# Reading an antibody interface on dihydroneopterin aldolase

A phenylalanine on a strand of the target sits at the centre of this site, surrounded by aromatic side chains from an antibody Fv. The target is 7,8-dihydroneopterin aldolase from Chitinophagaceae, an enzyme of folate biosynthesis.

Target sequence: MFSIELKNLRFFSAHGIYEEERVLGNLYCVNCTVAFPEPEGIIERIEDTVNYQRIFEIIRDRMNNPTPLLETVCMNIGKDIQESFPQLKSIRLSIEKEHPPVEGFEGVFCVTWNKEYQ

Starting Fv: VH: QVQLQQSGPGLVKPSQTLSLTCAISGDSITSDYPFWNWIRQSPSRGLEWLGRIEVKSEDGNDYALSVKSRITINPDTSKNQFSLQLNSVTPEDTAVYYCARPGGDNIPLLLIWGQGTLVTVSS VL: DIQMTQSPSSLSASVGDRVTITCRASQTIKYYVAWYQQKPGKAPKLLIYAADFLQSGVPSRFSGSGSGTDFTLTISSLQPEDFATYYCQQLGSRSTFGQGTKVEIK

Predicted structure:
């Protein structure tokens, strides 16, 4: 079983339901882990593995599309990744909003999406 | 591609109303997230943000305090345009005026600017 | 309103020089700052947003840094097309701009 991780992907995006979020934007940190079975033989070609550049492009395109709920962004990224790589056994995706505009909130808000496939 | 094309008179007399129009192509003024902005630039004050509107929100308008009593920004959805009106102008309102909006790909910053219109306030 | 103070107001530099421009906010603005380049007769062009994010299509010799009240735009190796005026902008409520920094050929 191989696991490929894209760690600490930084985005500045206008996700959220508040006007301040649409006007000002927020910092986001995205982490993505995918797992897939070992192929027979040594991996020597890109079609024998999962292309992390394509995973990044999927994440980037969705993060660049302002969306009210981070849960929606996670679900759409996950669906797009699975469609591009149907061999995946699992996808773990987290999107962290670094400065939630909530009164008294001094921390981060994170949505984590986990999916396993047969 | 989104483009902003400005029009309006380049000379306005003191005490009159400055009126400019920004025509939008390649996007709709009723888009879900853009704020439509006016900015001006003069040698004495530099760049000044004047205000913005959000067409889909009745509370989406905001204006700079320095002009709040004199400024109006209005959409015209049938023409895909928005306008600036600044009442009771003085020579201190002489500037290059720009319309601007954020980028269409989730950047809330002034990425797309009109060509600029020099407006001179003089007798 | 939040005041943005740029320094220097102008500087002279040669091609290949490392250029640093600073901007200070009158109160904390976290990372809500942008940097623009403007050439005569043109609208400002966005270079850097959210303090250190490089706008698409902007050369990698441009970089931004800072948080809170103190911010810096750096050009690592000045090119002939970089002679222009540079502005910082705070992106909070009722946005404001710095006074500008003119970068001239020595």
């Amino acid at each position: 079983m191989f696991s490929i991780e894209l760690k600490n992907l930084r985005f500045f995006s206008a996700h959220g339901i508040y006007e301040e979020e649409r006007v000002l934007g927020n910092l986001y940190c995205v982490n993505c882990t995918v797992a897939f079975p070992e192929p027979e033989g040594i991996i020597e070609r890109i079609e024998d593995t999962v292309n992390y550049q394509r995973i990044f492009e999927i994440i980037r395109d969705r993060m660049n599309n302002p969306t009210p709920l981070l849960e929606t962004v996670c679900m759409n990224i996950g669906k797009d990744i699975q469609e591009s790589f149907p061999q995946l056994k699992s996808i773990r995706l987290s999107i962290e909003k670094e400065h939630p505009p909530v009164e008294g909130f001094e921390g981060v808000f994170c949505v984590t999406w986990n999916k396993e496939y047969q | 591609q989104v483009q902003l094309q400005q029009s309006g008179p380049g000379l306005v007399k003191p005490s009159q109303t400055l009126s400019l129009t920004c025509a939008i192509s390649g996007d709709s003024i009723t888009s879900d997230y853009p704020f439509w902005n006016w900015i001006r630039q003069s040698p004495s004050r530099g760049l000044e943000w004047l205000g913005r509107i959000e067409v889909k929100s009745e509370d989406g308008n905001d204006y700079a305090l320095s002009v709040k009593s004199r400024i109006t920004i209005n959409p015209d959805t049938s023409k895909n345009q928005f306008s600036l009106q600044l009442n009771s102008v003085t020579p201190e309102d002489t500037a290059v005026y720009y319309c601007a909006r954020p980028g269409g790909d989730n950047i809330p910053l002034l990425l797309i600017w009109g060509q600029g219109t020099l407006v001179t306030v003089s007798s | 309103d939040i005041q943005m103070t740029q320094s220097p107001s102008s500087l002279s530099a040669s091609v290949g020089d490392r250029v640093t421009i600073t901007c200070r906010a009158s109160q904390t603005i976290k990372y809500y700052v942008a940097w623009y380049q403007q050439k005569p007769g043109k609208a400002p062009k966005l270079l850097i947003y959210a303090a250190d994010f490089l706008q698409s299509g902007v050369p990698s010799r441009f970089s931004g840094s800072g948080s809170g009240t103190d911010f810096t735009l750096t050009i690592s190796s000045l090119q002939p097309e970089d002679f222009a005026t540079y502005y910082c902008q705070q992106l909070g409520s009722r946005s404001t701009f710095g006074q500008g920094t003119k970068v001239e050929i020595k």

Every structure and outcome here reflects a computational model's judgement of the interface, with nothing measured at the bench.

The prefixes H: and L: mark the antibody's heavy and light chains, each numbered sequentially, and unprefixed residues belong to the target. The light chain covers the central Phe12 and nearby Arg10 and Leu27, while the heavy chain meets the helix carrying Arg22 and Val23 and reaches Asn64 and Pro66. Each trial mutates the incumbent, the best design so far, and is compared with it.

## The helix and the polar rim

Trial 1 changes H:glutamate 54 to tyrosine and H:lysine 56 to serine, and predicted binding is about the same. In CDR-H2, a salt bridge to Arg22 gives way to a hydrogen bond and packing against that arginine, apparently a fair exchange. H:56 has no steady contact in either form. The starting design remains the incumbent.

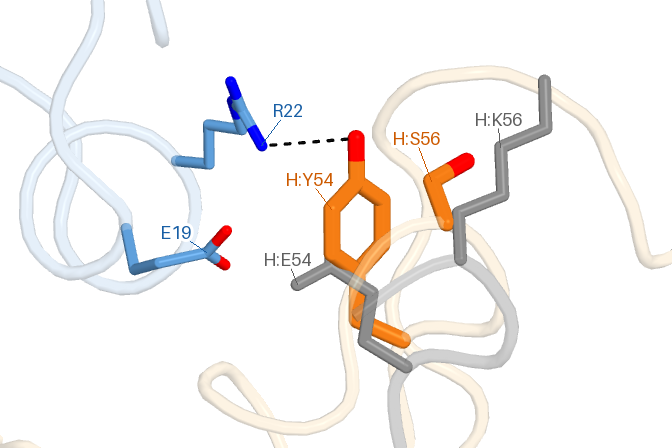
H:Glutamate 54 to tyrosine and H:lysine 56 to serine near Glu19 and Arg22, with old side chains gray, new ones orange and target residues blue. Only one of the repeated predictions is pictured each time, with dashes for its possible hydrogen bonds; the text follows the consensus of the predictions, so the two can differ.

Trial 2, H:phenylalanine 35 to tyrosine with L:aspartate 52 to glutamine, underperforms badly in silico. Originally H:Phe35 rests against Arg22 and Val23, and L:Asp52 pairs with Arg10. Losing that charge pair may be costly, but neither new residue can be placed reliably, so the cause is uncertain.

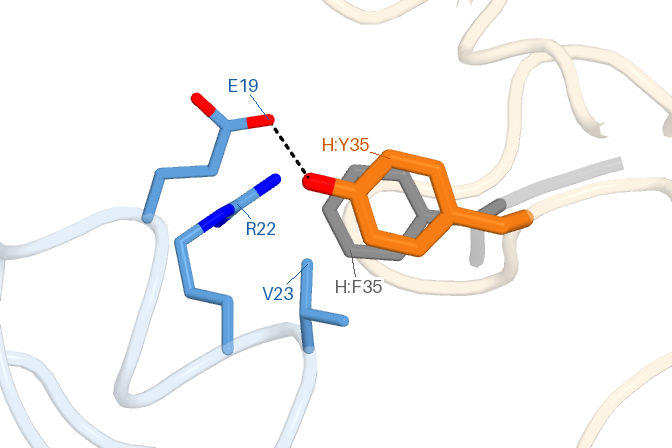
H:Phenylalanine 35 to tyrosine beside Glu19, Arg22 and Val23.

In trial 3, L:lysine 30 to arginine and L:serine 93 to arginine are predicted to strengthen binding. Neither old residue holds a steady contact. Now L:Arg30 in CDR-L1 packs against His99 and hydrogen-bonds to it, while L:Arg93 in CDR-L3 forms a salt bridge with Glu19. Arginine's reach plausibly suits these outlying partners. Both mutations enter the incumbent.

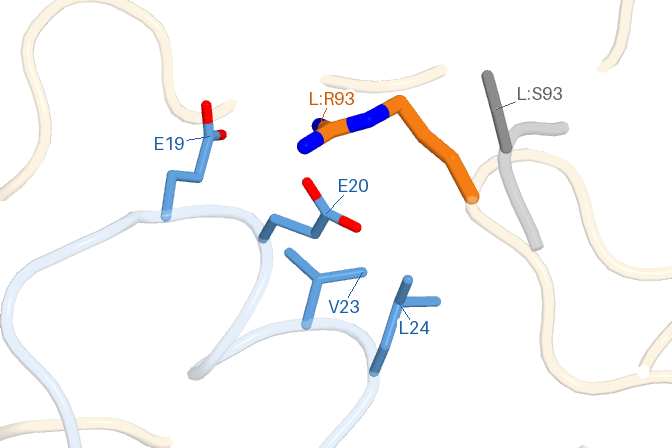
L:Serine 93 to arginine beside Glu19, Glu20, Val23 and Leu24.

Trial 4 takes H:asparagine 106 to glycine and L:arginine 30 to lysine, leaving the modelled interface about as good and the incumbent in place. Where the asparagine only grazes Asn64, glycine makes backbone hydrogen bonds with Ala14 and Asn64. The lysine nearly lets go of His99, so gain and loss may cancel.

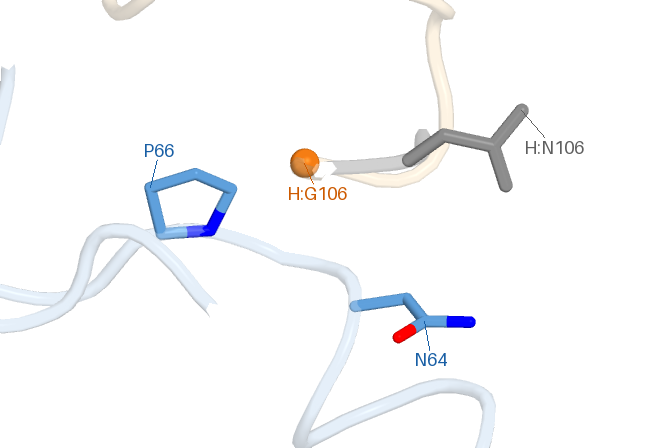
H:Asparagine 106 to glycine near Asn64 and Pro66.

## Aromatic rings against strand and helix

With H:phenylalanine 35 to histidine and L:phenylalanine 53 to leucine, in trial 5, predicted binding is much weaker. The more polar histidine scarcely reaches Arg22 and Val23. In CDR-L2, L:Phe53 spans Arg10, Phe11, Phe12 and Leu27, whereas leucine keeps only Arg10. Either loss of packing could be responsible.

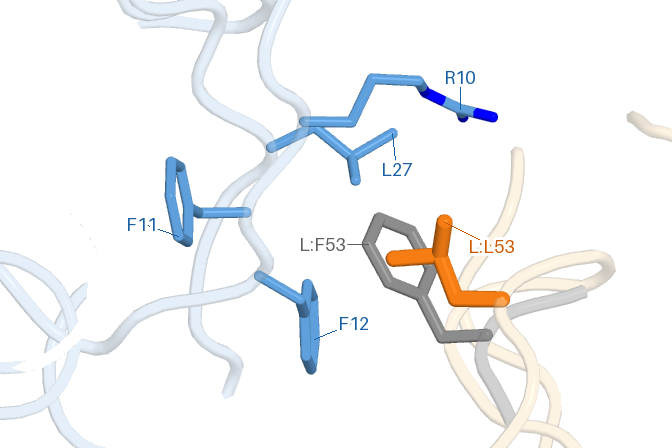
L:Phenylalanine 53 to leucine against Arg10, Phe11, Phe12 and Leu27.

Trial 6 changes H:tyrosine 33 to tryptophan and L:phenylalanine 53 to threonine, and the modelled interface deteriorates sharply. Tryptophan keeps Pro66 but loses Arg22. Threonine, probably too short to replace the ring, makes no lasting contact, and the neighbouring salt bridge from L:Asp52 to Arg10 also disappears.

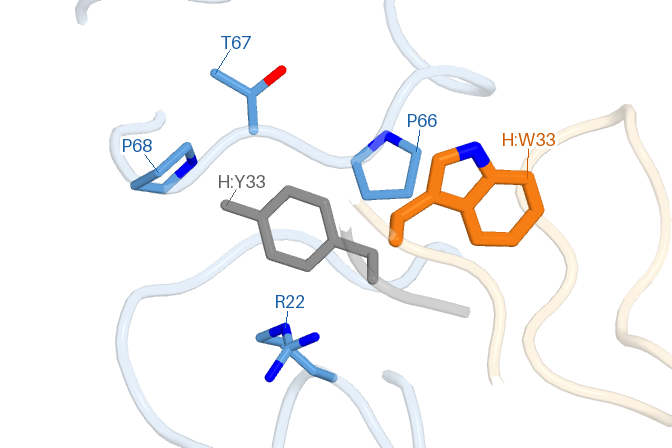
H:Tyrosine 33 to tryptophan near Arg22, Pro66, Thr67 and Pro68.

Trial 7, H:phenylalanine 35 to tyrosine with L:glycine 92 to alanine, roughly ties in silico and is not kept. Tyrosine preserves the packing on Arg22 and Val23 and adds a hydrogen bond to the Arg22 backbone, though L:Arg93 loses its salt bridge. L:92 just brushes Leu24 either way. Tolerance of tyrosine here points to the L:Asp52 mutation as the likelier problem in trial 2.

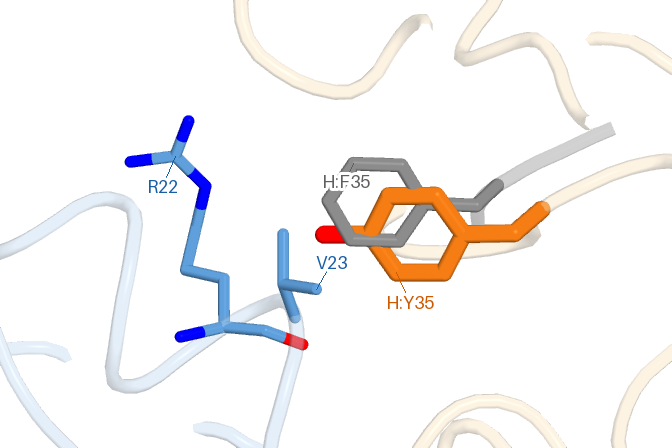
H:Phenylalanine 35 to tyrosine against Arg22 and Val23.

In trial 8, L:tyrosine 31 to histidine and L:arginine 93 to serine are predicted to weaken binding. L:Tyr31 touches Phe12, Leu27 and His99 and hydrogen-bonds to Asn26, but the smaller histidine retains only Leu27. Serine also gives up the Glu19 salt bridge, so the cost may be shared.

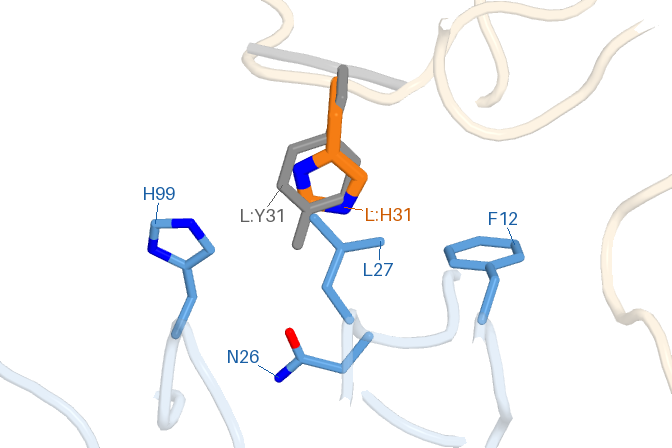
L:Tyrosine 31 to histidine among Phe12, Asn26, Leu27 and His99.

## CDR-H3 and the surroundings of Phe12

Trial 9 changes H:isoleucine 107 to valine and L:tyrosine 32 to leucine, with little effect on predicted binding, so the incumbent stays. H:107 trades a marginal contact with Phe12 for one with Ala14. Leucine loses the tyrosine's Leu24 packing and its bond to the Gly25 backbone but still meets Phe12, suggesting that this ring is dispensable.

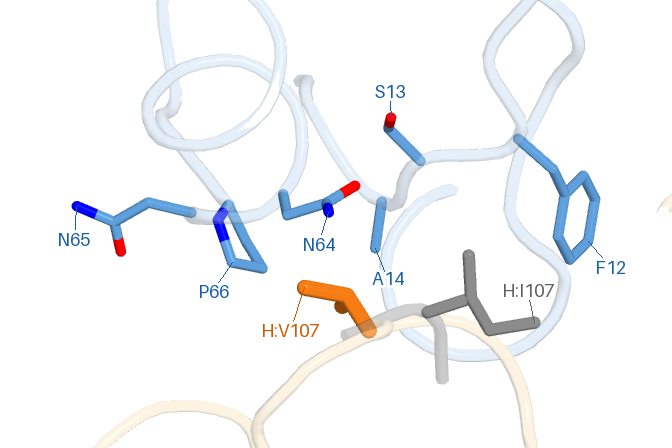
H:Isoleucine 107 to valine near Phe12, Ala14, Asn64 and Pro66.

Trial 10, H:aspartate 105 to asparagine with H:asparagine 106 to glycine, outperforms the incumbent in silico. Both old residues merely skim Asn64. H:Asn105, whose amide can donate a hydrogen bond as aspartate cannot, bonds to the Phe12 backbone. Glycine makes only faint contacts with Arg22 and Pro66 but may help the loop settle. Both mutations are carried forward.

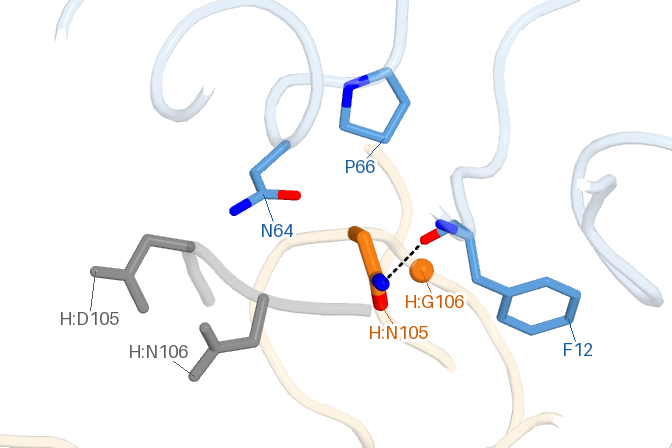
H:Aspartate 105 to asparagine and H:asparagine 106 to glycine near Phe12, Asn64 and Pro66, with the old binder overlaid on the new pose.

Trial 11 pairs L:tyrosine 32 to histidine with L:phenylalanine 53 to tyrosine, and predicted binding is far weaker. Histidine keeps Leu24 but loses Phe12 and Gly25. The new tyrosine hydrogen-bonds to Arg10 but leaves Phe11, and H:Asn105 loses its bond to Phe12. Since L:32 tolerates leucine, the added hydroxyl at L:53 is suspect, although histidine may contribute.

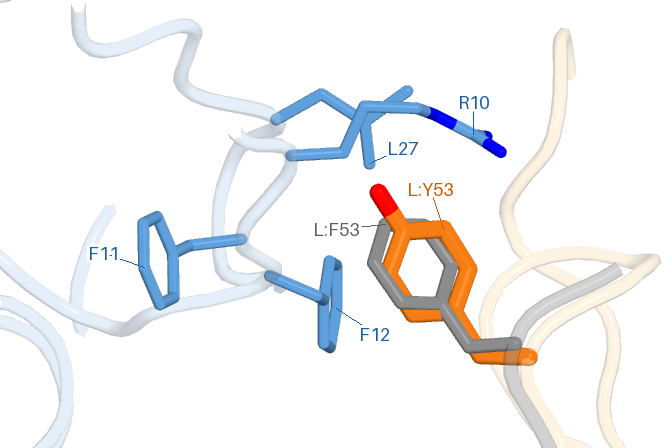
L:Phenylalanine 53 to tyrosine against Arg10, Phe11, Phe12 and Leu27.

## From the helix back to the central strand

In trial 12, with H:glutamate 54 to tyrosine and H:glycine 60 to lysine, the modelled interface deteriorates. Lysine gains a contact with Glu19, but this time tyrosine hardly engages Arg22, and H:Tyr33 loses that arginine too. Unlike in trial 1, the lost salt bridge seems to go uncompensated.

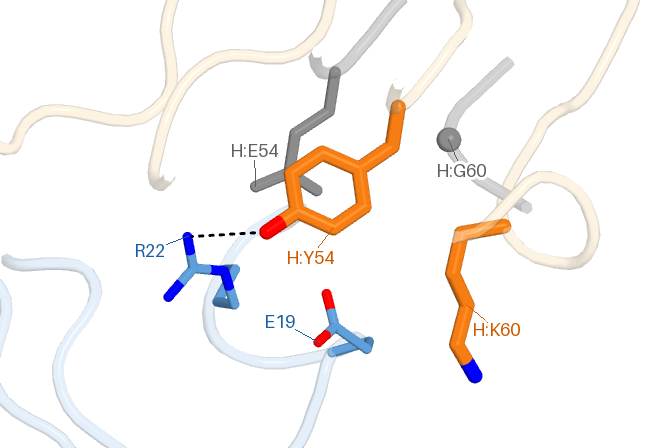
H:Glutamate 54 to tyrosine and H:glycine 60 to lysine near Glu19 and Arg22.

Trial 13 changes H:aspartate 32 to isoleucine and H:leucine 109 to valine, and predicted binding is stronger. Direct contacts explain little: neither old residue engages the target steadily, nor does isoleucine, and valine only grazes Phe12. The effect may be indirect, as H:Pro108 gains packing on Phe12 and Leu24, while H:Asn105 trades its Phe12 bond for contact with Asn64. This design becomes the incumbent.

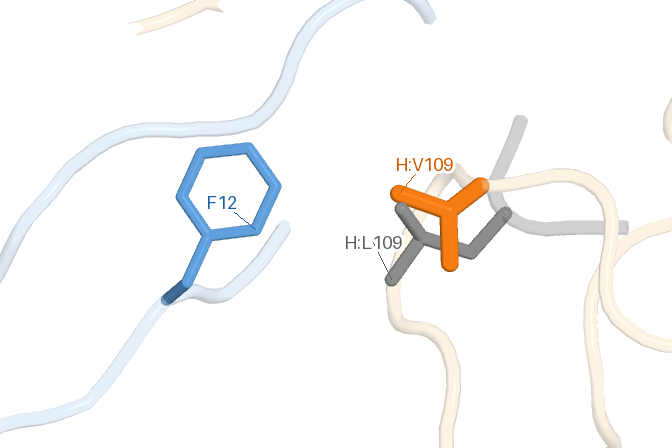
H:Leucine 109 to valine beside Phe12.

Trial 14, H:tyrosine 33 to asparagine with L:tyrosine 32 to arginine, performs about equally in silico and is not adopted. Asparagine holds Pro66 without Arg22. Arginine leaves Phe12 but hydrogen-bonds to the backbone of Leu24 and Gly25, which may compensate.

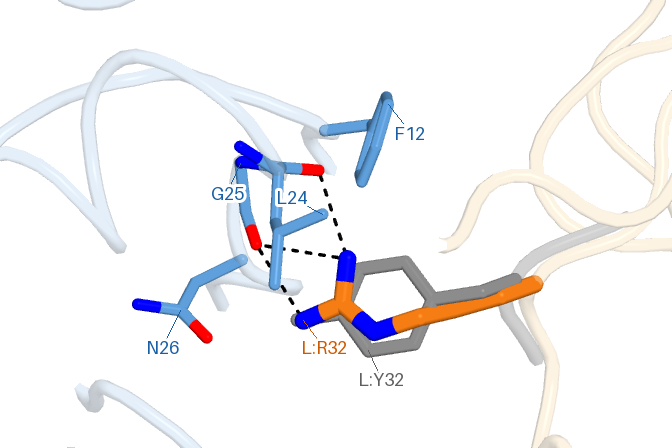
L:Tyrosine 32 to arginine among Phe12, Leu24, Gly25 and Asn26.

In trial 15, H:phenylalanine 35 to alanine and L:arginine 30 to lysine are predicted to weaken binding greatly. Alanine loses Arg22 and Val23, and lysine loses His99. The same lysine is tolerated in trial 4, so removing the ring from the helix is probably the larger cost.

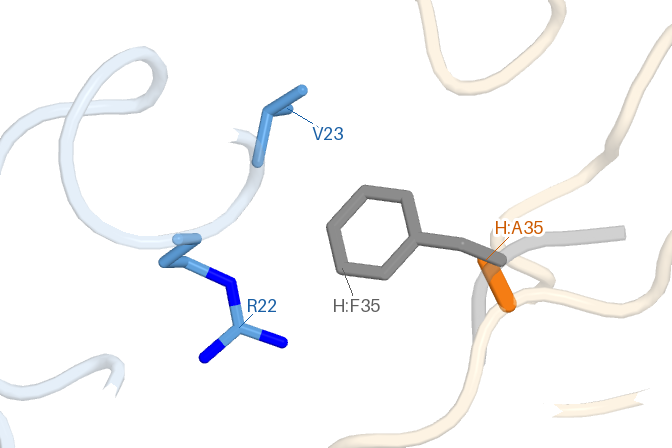
H:Phenylalanine 35 to alanine facing Arg22 and Val23.

Trial 16, H:asparagine 105 to histidine with L:tyrosine 31 to phenylalanine, underperforms in silico. Histidine maintains the Asn64 contact. Phenylalanine keeps the packing on Phe12, Leu27 and His99 but loses the hydrogen bonds to Asn26 and the Leu27 backbone, suggesting that the hydroxyl matters.

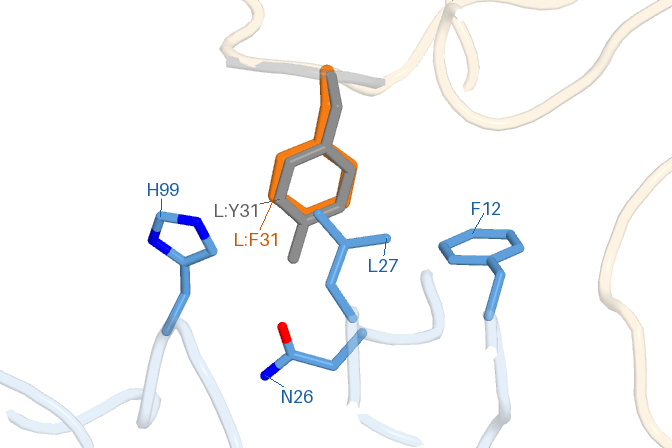
L:Tyrosine 31 to phenylalanine among Phe12, Asn26, Leu27 and His99.

## The whole interface

The best design is that of trial 13, carrying L:Arg30, L:Arg93, H:Ile32, H:Asn105, H:Gly106 and H:Val109. It far outperforms the start in silico, and its interface is confidently modelled.

Final Fv: VH: QVQLQQSGPGLVKPSQTLSLTCAISGDSITSIYPFWNWIRQSPSRGLEWLGRIEVKSEDGNDYALSVKSRITINPDTSKNQFSLQLNSVTPEDTAVYYCARPGGNGIPVLLIWGQGTLVTVSS VL: DIQMTQSPSSLSASVGDRVTITCRASQTIRYYVAWYQQKPGKAPKLLIYAADFLQSGVPSRFSGSGSGTDFTLTISSLQPEDFATYYCQQLGRRSTFGQGTKVEIK

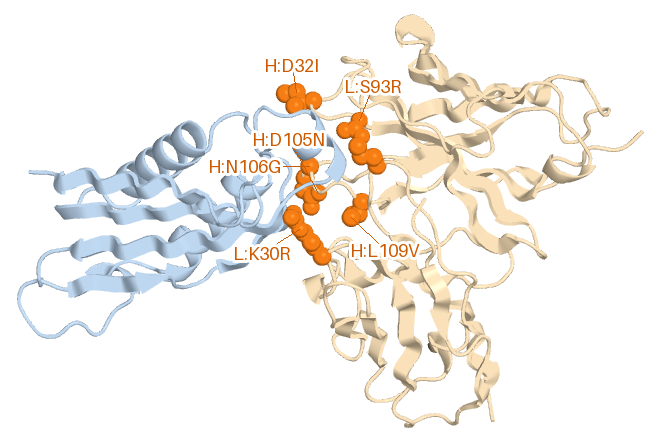
The final complex, with the target pale blue, the binder pale orange and side chains that differ from the start as orange spheres.

Because every trial pairs two mutations, preferences at single positions are inferences. The predictions favor an interface carried by aromatic side chains: phenylalanine at L:53 across Arg10 to Phe12, tyrosine at L:31 for both packing and hydrogen bonds, and phenylalanine or tyrosine at H:35 against Arg22 and Val23.

Around these rings, they favor complementary charges, with L:Asp52 facing Arg10 and, less strictly, H:Glu54 facing Arg22 and L:Arg93 facing Glu19. They also favor L:Arg30 near His99, asparagine and glycine together at H:105 and H:106, and H:Ile32 together with H:Val109. L:32 and H:33 accept some quite different side chains. The changes to avoid, on these predictions, are shrinking H:35, replacing L:Phe53 even with tyrosine, removing the L:Tyr31 hydroxyl and neutralizing L:Asp52.